# Substitutions in a minibinder against LacA

The target was the LacA subunit of galactose-6-phosphate isomerase from Staphylococcaceae.

Target sequence: MSIVIHSDAQSQELKDFILKSLADADYEIEDLSASSSAKTIDEITFEVTKYVQEHEGTKAIIIDKYGIAPFILANKQKNIIAATVSDEQSAKMTHRHNNTNVIVLGSEVVGKLNALNCVKAFLKAGYDAGRHQIRIDMLNSLC

Starting binder: QRYRMSADELLRDLVRIILELIDRNPDPEEVYQIVRQLARRAARILRRQGDEDGDQVFFLPLIVFARHVPV

The two are predicted to dock like this:
């Protein structure tokens, strides 16, 4: 499974905490912020969604101040299903039911341990498909 | 008689409401908060009925909002 993380400048501390906390896990997480020249949340979000679009099966995490702008911007991109999450159960279930490939965290909204638990639950979750995919397909046809 | 609300019925109603809200209010962050509250209430209705689809009913309307709100 391919995994990427990115953040705005003010959320780098939370991103680094998550990466450090997962360093001993069997996850290979690519930190896009380490080599990026992106400065706006639009550019950051687009770098993430482009990576996900180019690498099937990728799960991504975006962190900014409130977790709203990346959520809106990411969902406009083809084949992207993004969710802002603020608790472990929601992070798991949005992937299980909606095949979410991007989660968004607000660094001013969630604490460090809560954010870490959201990421762990999201990365561990599998997609259930079935009736849930039928609803996603119907929703995509409305747009 | 008491109604059992279906996930599909709630989603259809929420989509209609969300598109109307977007038309009337230019502030995406304000509309986001309203949609989030409506989605949470719809999910709670399903949970009280024992329906497993509450988490999908919470997130899908927010995705509809994100896809339609102008940036």
């Amino acid at each position: 499974m391919s995994i990427v993380i990115h953040s705005d400048a003010q959320s780098q501390e939370l991103k680094d905490f998550i990466l450090k906390s997962l360093a001993d896990a069997d996850y290979e997480i690519e930190d896009l912020s380490a080599s990026s020249s992106a400065k706006t949340i639009d550019e950051i979000t687009f770098e993430v969604t482009k990576y996900v679009q180019e690498h099937e099966g990728t799960k991504a995490i975006i962190i900014d101040k409130y977790g709203i702008a990346p959520f809106i911007l990411a969902n406009k991109q083809k084949n992207i299903i993004a969710a802002t999450v603020s608790d472990e159960q929601s992070a798991k279930m949005t992937h299980r039911h909606n095949n979410t490939n991007v989660i968004v965290l607000g660094s001013e909204v969630v604490g460090k341990l809560n954010a870490l638990n959201c990421v762990k639950a999201f990365l561990k979750a599998g997609y259930d498909a079935g009736r849930h995919q039928i609803r996603i397909d119907m929703l995509n046809s409305l747009c | 008689q008491r109604y059992r609300m279906s996930a599909d019925e709630l989603l259809r109603d929420l989509v209609r409401i969300i598109l109307e809200l977007i038309d009337r209010n230019p502030d995406p962050e304000e509309v986001y908060q309203i949609v989030r509250q409506l989605a949470r209430r719809a999910a709670r209705i399903l949970r009280r009925q024992g329906d497993e689809d509450g988490d999908q009913v919470f997130f899908l309307p927010l995705i509809v909002f994100a896809r339609h709100v102008p940036v």

All structures and binding outcomes here were predicted by computation, and none was measured in an experiment.

## The first helix and the two ends of the third

Step 1 was D8E, and the variant was predicted to bind better than the starting design. In the binder's first helix, D8 had formed a salt bridge with target R135. Glutamate kept it and also packed against target R135 and M138, so the extra methylene probably let the side chain lie along the target while still delivering its charge. Binder A7, L11 and V15 gained contacts nearby, although L62 left target F71 and R67 lost its hydrogen bond to the backbone of target N75. D8E became the template, the design on which further substitutions were made.

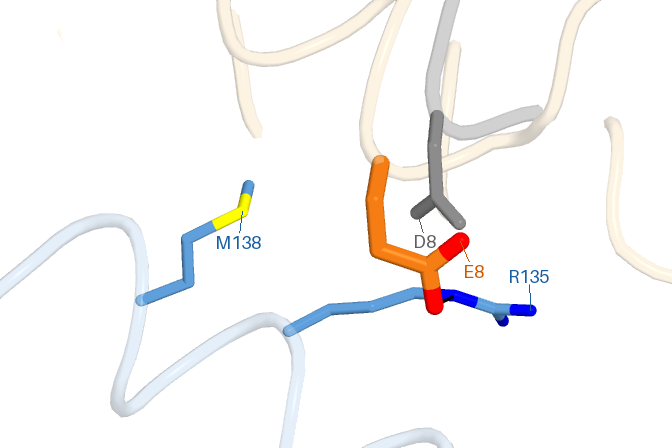
D8E beside target R135 and M138, with the old side chain in gray, the new one in orange and target residues in blue. Only one of the repeated predictions is pictured each time, with dashes for its possible hydrogen bonds; the text follows the consensus of the predictions, so the two can differ.

For the binder carrying L19R, in step 2, predicted association was strongly disfavored relative to the template. L19, farther along the first helix, had only grazed the target's terminal C143. Arginine reached the backbone of target L142 with a hydrogen bond, but binder V15 and L60 lost their packing on target C143 and I136. A charge may have been costly where leucine helped support the binder's own fold.

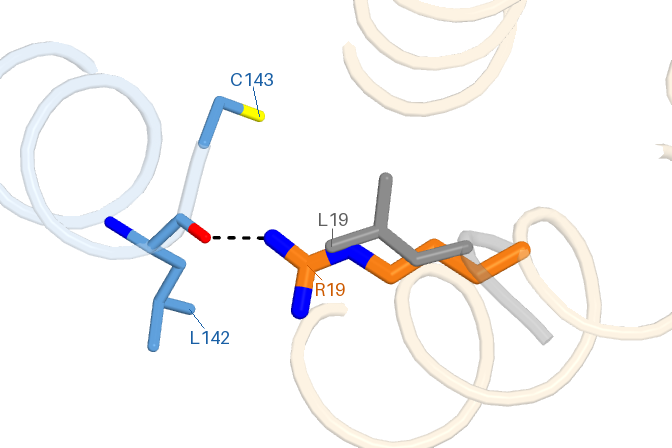
L19R with target L142 and C143.

In step 3, H68V weakened predicted binding. H68, at the end of the binder's third helix, had packed on target C143, whereas the shorter valine only brushed target K76. Binder E8 and L11 also lost their packing on target R135. Valine probably lacked the reach to cover the target's tail.

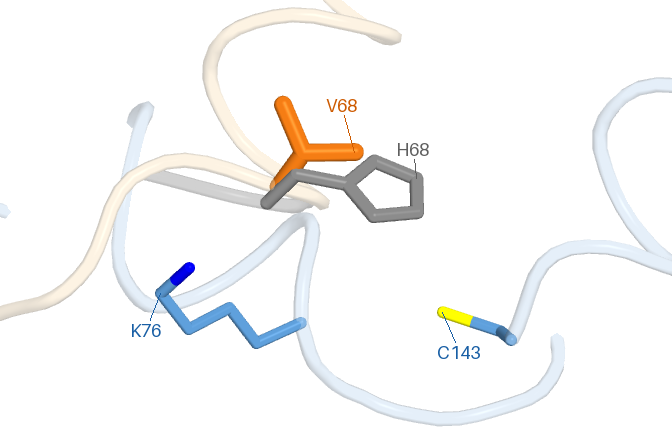
H68V with target K76 and C143.

The D53S variant of step 4 was predicted to bind much worse. From the loop leading into the binder's third helix, D53 had formed salt bridges with target R131 and R135. Serine, short and neutral, made only glancing contact with R135. The likely cost was leaving these neighboring arginines without a carboxylate between them.

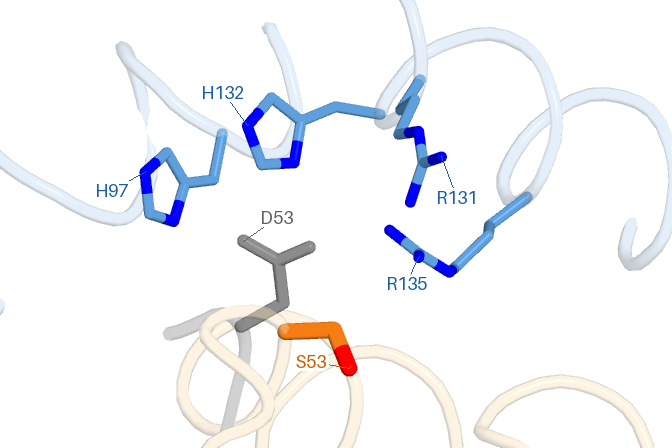
D53S with target H97, R131, H132 and R135.

With D55L/H68V, in step 5, association was computed to be less favorable than for the template. D55, early in the binder's third helix, had packed on target H97 and hydrogen-bonded to it. Leucine cannot make that bond and settled against target M93, while V68 again gave up the packing on target C143. Since H68V had lost ground alone, the effect of leucine was unclear, beyond its failure to rescue the design.

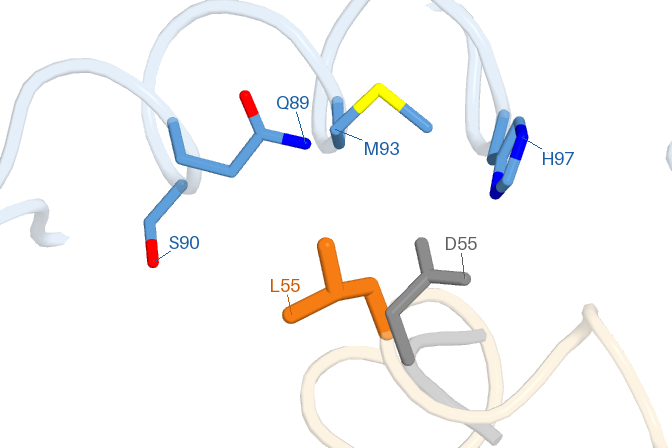
D55L with target Q89, S90, M93 and H97.

## The target's tail and the middle of the interface

Step 6, V15I/L19M, lowered predicted binding. Binder V15 had packed on target C143, but isoleucine only skimmed target L142, and methionine at 19 found no lasting contact. Binder E8 also lost its packing on target R135 and M138. Both substitutions preserved hydrophobic character, which pointed to shape as the problem, though the pair did not show which was responsible.

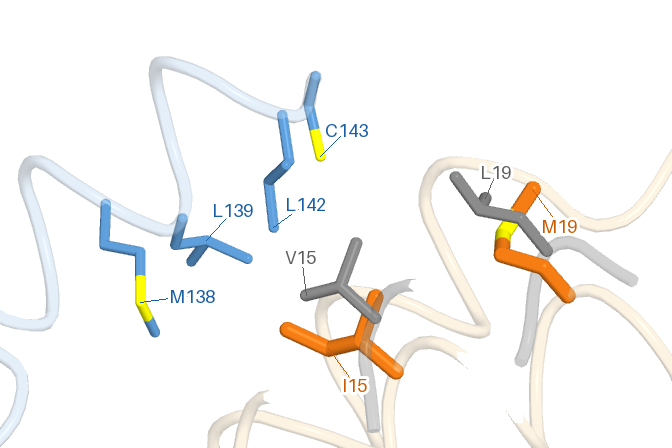
V15I/L19M with target M138, L139, L142 and C143.

The R12A/F59W variant of step 7 was expected to bind far less well. R12, in the binder's first helix, had lain against target M138 and L142, and alanine could not reach them. In the third helix, tryptophan extended the contact of F59 with target A83 to take in T84, V85 and T94. Meanwhile binder A7, E8 and L11 lost their packing on target R135. Either the truncation or the larger ring could have unsettled the first helix.

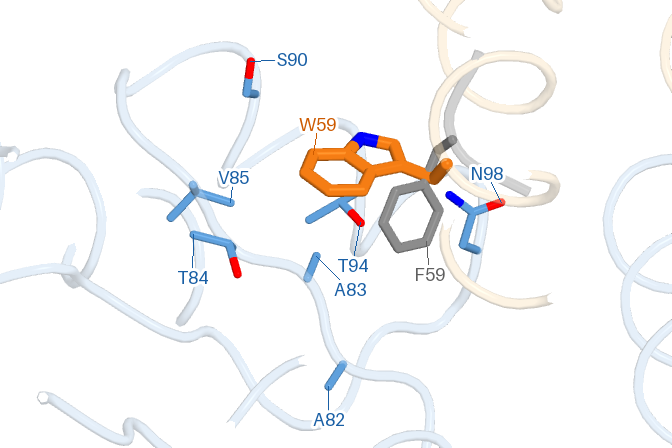
F59W with target A83, T84, V85 and T94 among the surrounding residues.

For V15I alone, in step 8, modelled association was disfavored relative to the template. Isoleucine packed on target L142 in place of C143, and binder E8 again lost its packing on target R135 and M138, as in step 6. The enlarged β-branched side chain may have nudged the first helix out of its seat, a shift that evidently did not require L19M.

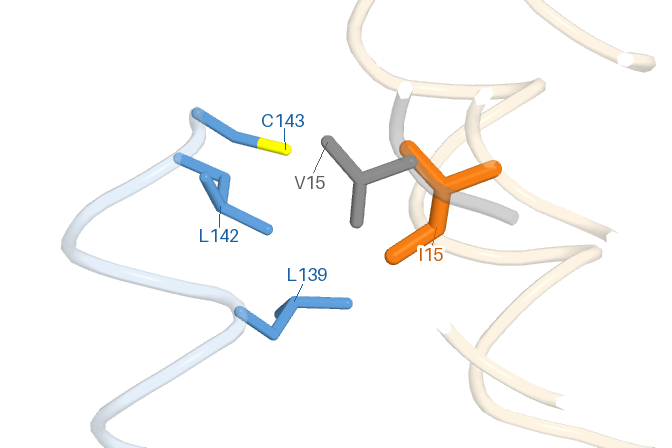
V15I with target L139, L142 and C143.

In step 9, R12K/L62K sharply weakened predicted binding, and no reliable bound arrangement emerged. In the template, binder R12 had packed on target M138 and L142, while L62 in the third helix lay just within reach of target F71. Lysine at 12 preserved the charge, so the new charge beside an aromatic surface at 62 was the more obvious suspect. There were no trustworthy contacts to test that idea.

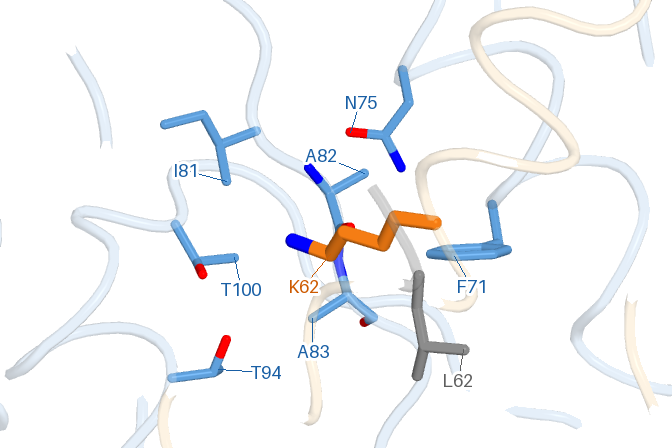
L62K laid onto the template's pose, with target F71, N75 and A83 among the nearby residues.

The R12Q/V64I variant of step 10 was predicted to bind worse. Glutamine lost the packing of binder R12 on target M138 and L142. Isoleucine, in the third helix, lost that of V64 on target C143 despite being larger. Both positions thus let go of the target's C-terminal end, and their shares of the decline could not be separated.

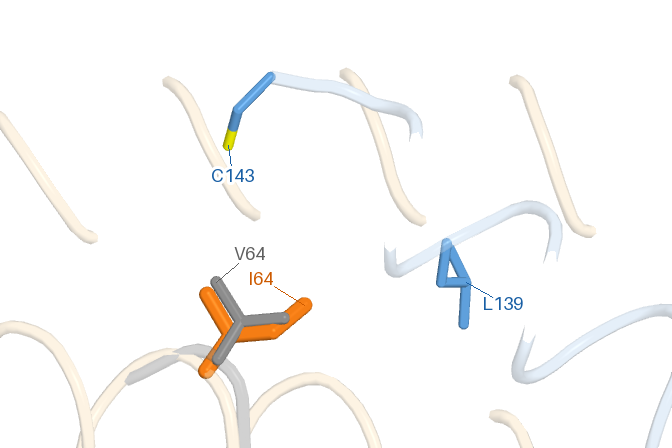
V64I with target L139 and C143.

## The third helix and its neighbors

For the binder carrying D55E/H68R, in step 11, predicted association fell below that of the template. Glutamate kept the hydrogen bond to target H97, added bonds to target N98 and the T94 backbone, and packed on target M93 and T94. Arginine preserved the packing of H68 on target C143, though binder V15 lost its own. These contacts looked richer overall and did not explain the result.

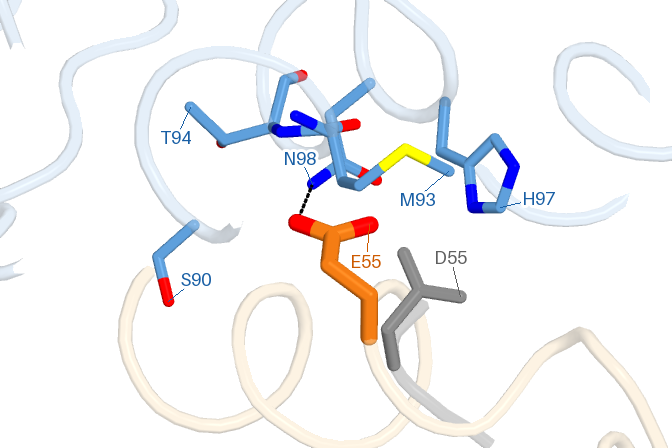
D55E with target S90, M93, T94, H97 and N98.

Step 12, Q56R/A66F, greatly reduced predicted binding and left the binder without a dependable pose. Binder Q56 had hydrogen-bonded to the backbones of target H97 and H132 and to N98, H132 and R135. A glutamine amide both donates and accepts, whereas the arginine side chain only donates and would bring positive charge near the target's arginines. Binder A66 had fitted against target F71, I72 and N75, where a phenyl ring might well clash. Either substitution could have been enough.

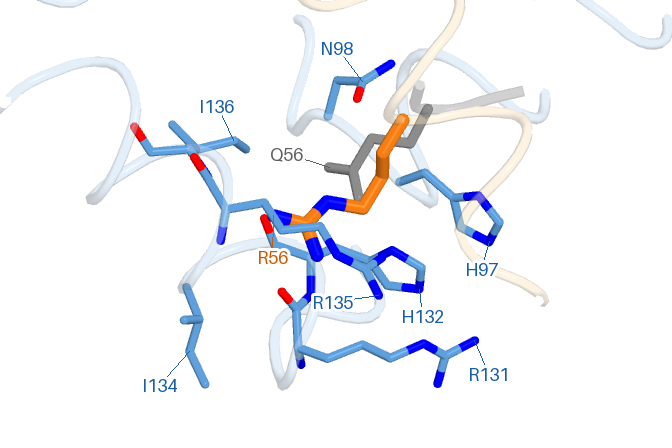
Q56R laid onto the template's pose, with target H97, N98, R131, H132 and R135 among its neighbors.

The L19A variant of step 13 was computed to bind much worse. Alanine lost only a faint contact with target C143, while binder A7 and V15 came away from target R135 and C143. Direct contacts hardly accounted for so large a drop. Taken with L19R and the milder decline of the methionine-containing pair, it suggested that a large hydrophobic residue at 19 helps hold the binder's helices in place.

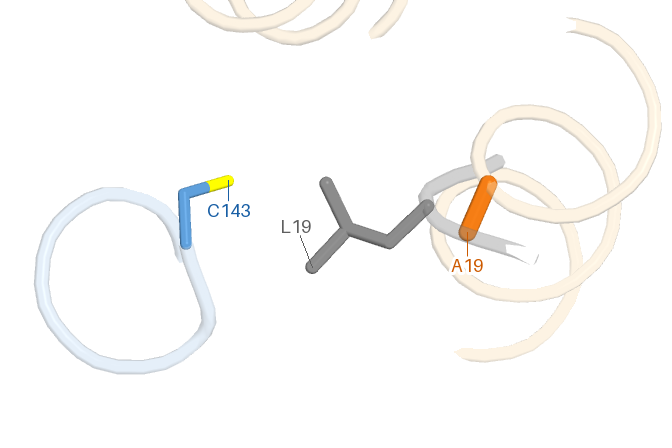
L19A with target C143.

With A66V, in step 14, association was predicted to be less favorable. Valine still packed on target F71 and I72 and kept the backbone hydrogen bond to target K76, but both it and binder R67 lost their packing on target N75. The branched side chain probably held the third helix off a surface that alanine could approach closely.

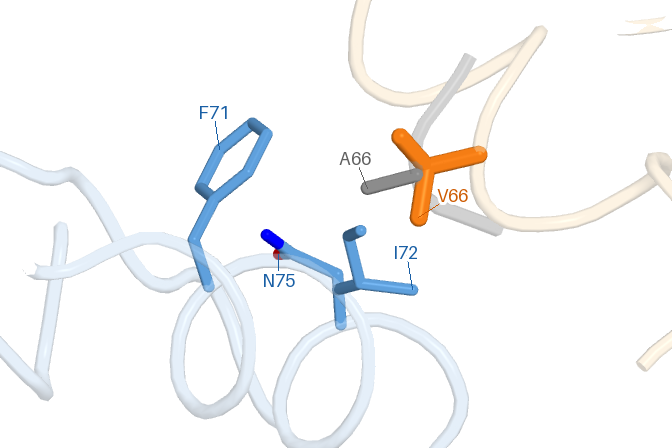
A66V with target F71, I72 and N75.

In step 15, D53Y/D55S weakened predicted binding considerably. Tyrosine packed on target R131 and H132 but could not replace the salt bridges of D53, and serine lost the hold of D55 on target H97. Binder E8 also lost its salt bridge with target R135. The result agreed with D53S in suggesting a need for negative charge here, although D55S may have contributed.

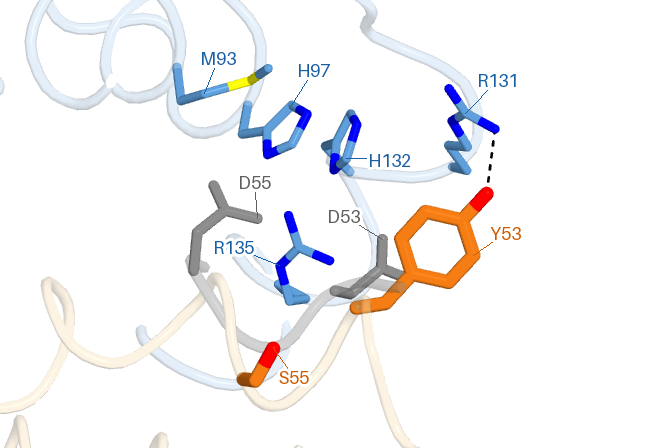
D53Y/D55S with target M93, H97, R131, H132 and R135.

## Around target N98 and M138

The V15F/F59E variant of step 16 was predicted to bind better than the template. Phenylalanine at 15 left target C143 and spread across target M138, L139 and L142, a hydrophobic patch well suited to a broad ring. Glutamate at 59 exchanged packing on target A83 for hydrogen bonds to target T94 and N98, whose polar side chains offer donors to a carboxylate. Binder I63 and R67 also gained packing on target L139. Both substitutions made chemical sense, but neither was tested alone, so the credit belonged to the pair. Both joined D8E in the new template.

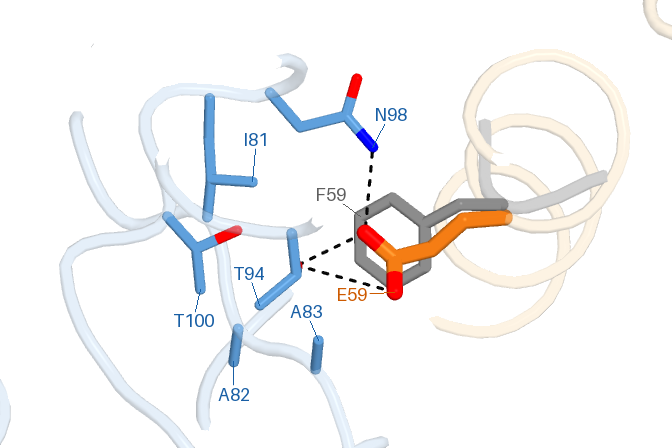
F59E with target A83, T94 and N98 among the surrounding residues.

For the binder carrying Q56F, in step 17, modelled association was far less favorable than for this template. The ring lay against target Q89 and M93, abandoning the glutamine's hydrogen bonds around target H97, N98, H132 and R135. Binder D55 lost target H97 as well. This isolated substitution supported the view that the site needs a side chain able to satisfy a closely arranged set of polar partners.

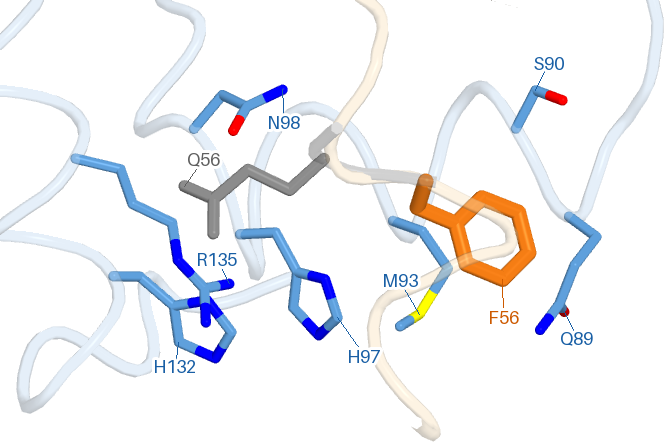
Q56F with target Q89, M93, H97, N98, H132 and R135.

Step 18, L11F, brought a large fall in predicted binding. L11, in the binder's first helix, had packed on target R135. Phenylalanine moved onto target M138 and L139, and binder F15, one helical turn away, lost its contact with M138. The rings probably competed for the same patch, at the expense of the packing on R135.

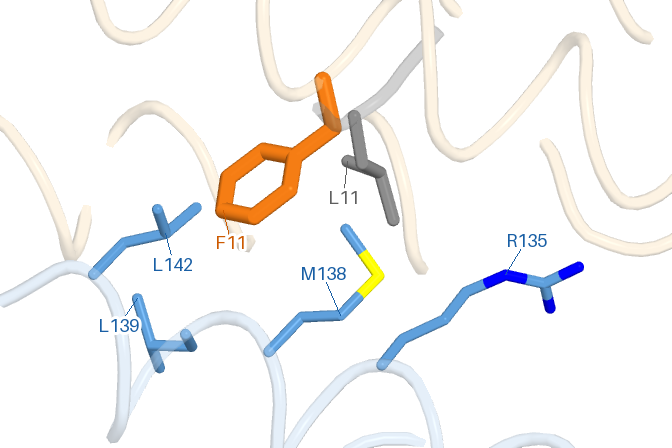
L11F with target R135, M138, L139 and L142.

## What the target wants from a binder

The best design was D8E/V15F/F59E, predicted to bind far better than the starting design and modelled with a confident interface.

Final binder: QRYRMSAEELLRDLFRIILELIDRNPDPEEVYQIVRQLARRAARILRRQGDEDGDQVFELPLIVFARHVPV

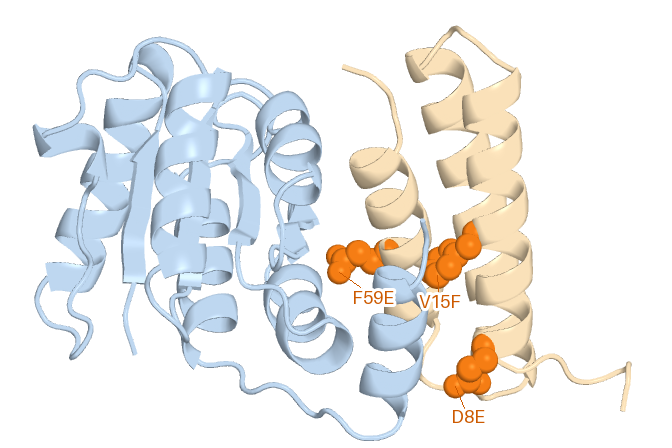
The final complex, with the target in pale blue, the binder in pale orange and the side chains that differ from the start as orange spheres.

The predictions favored acidic residues facing target R131 and R135, with aspartate at binder position 53 and glutamate at 8, supported by leucine at 11. Beside these, they favored polar side chains: glutamine at 56 among target H97, N98, H132 and R135, and aspartate at 55 against H97. Glutamate at 59, facing target T94 and N98, was favored in combination with phenylalanine at 15, which covered target M138, L139 and L142.

The rest of the modelled interface rested on the binder's third helix. L60 lay against target N98 and R135, and I63, V64 and H68 covered target L139 and L142. Binder R67 hydrogen-bonded to target N75, I80 and N140, next to A66, where a small side chain was preferred against target F71, I72 and N75. Leucine was also preferred at 19, although it scarcely met the target.

The predictions argued against removing the charge at 53, replacing the amide at 56 with a ring, shrinking or charging 19, adding an aromatic at 11 beside F15, and introducing isoleucine at 15 or valine at 66 or 68. Every variant that replaced binder R12 also fared worse, though always with a second substitution present. New contacts alone were a poor guide, since many variants gained some and were still predicted to bind less well.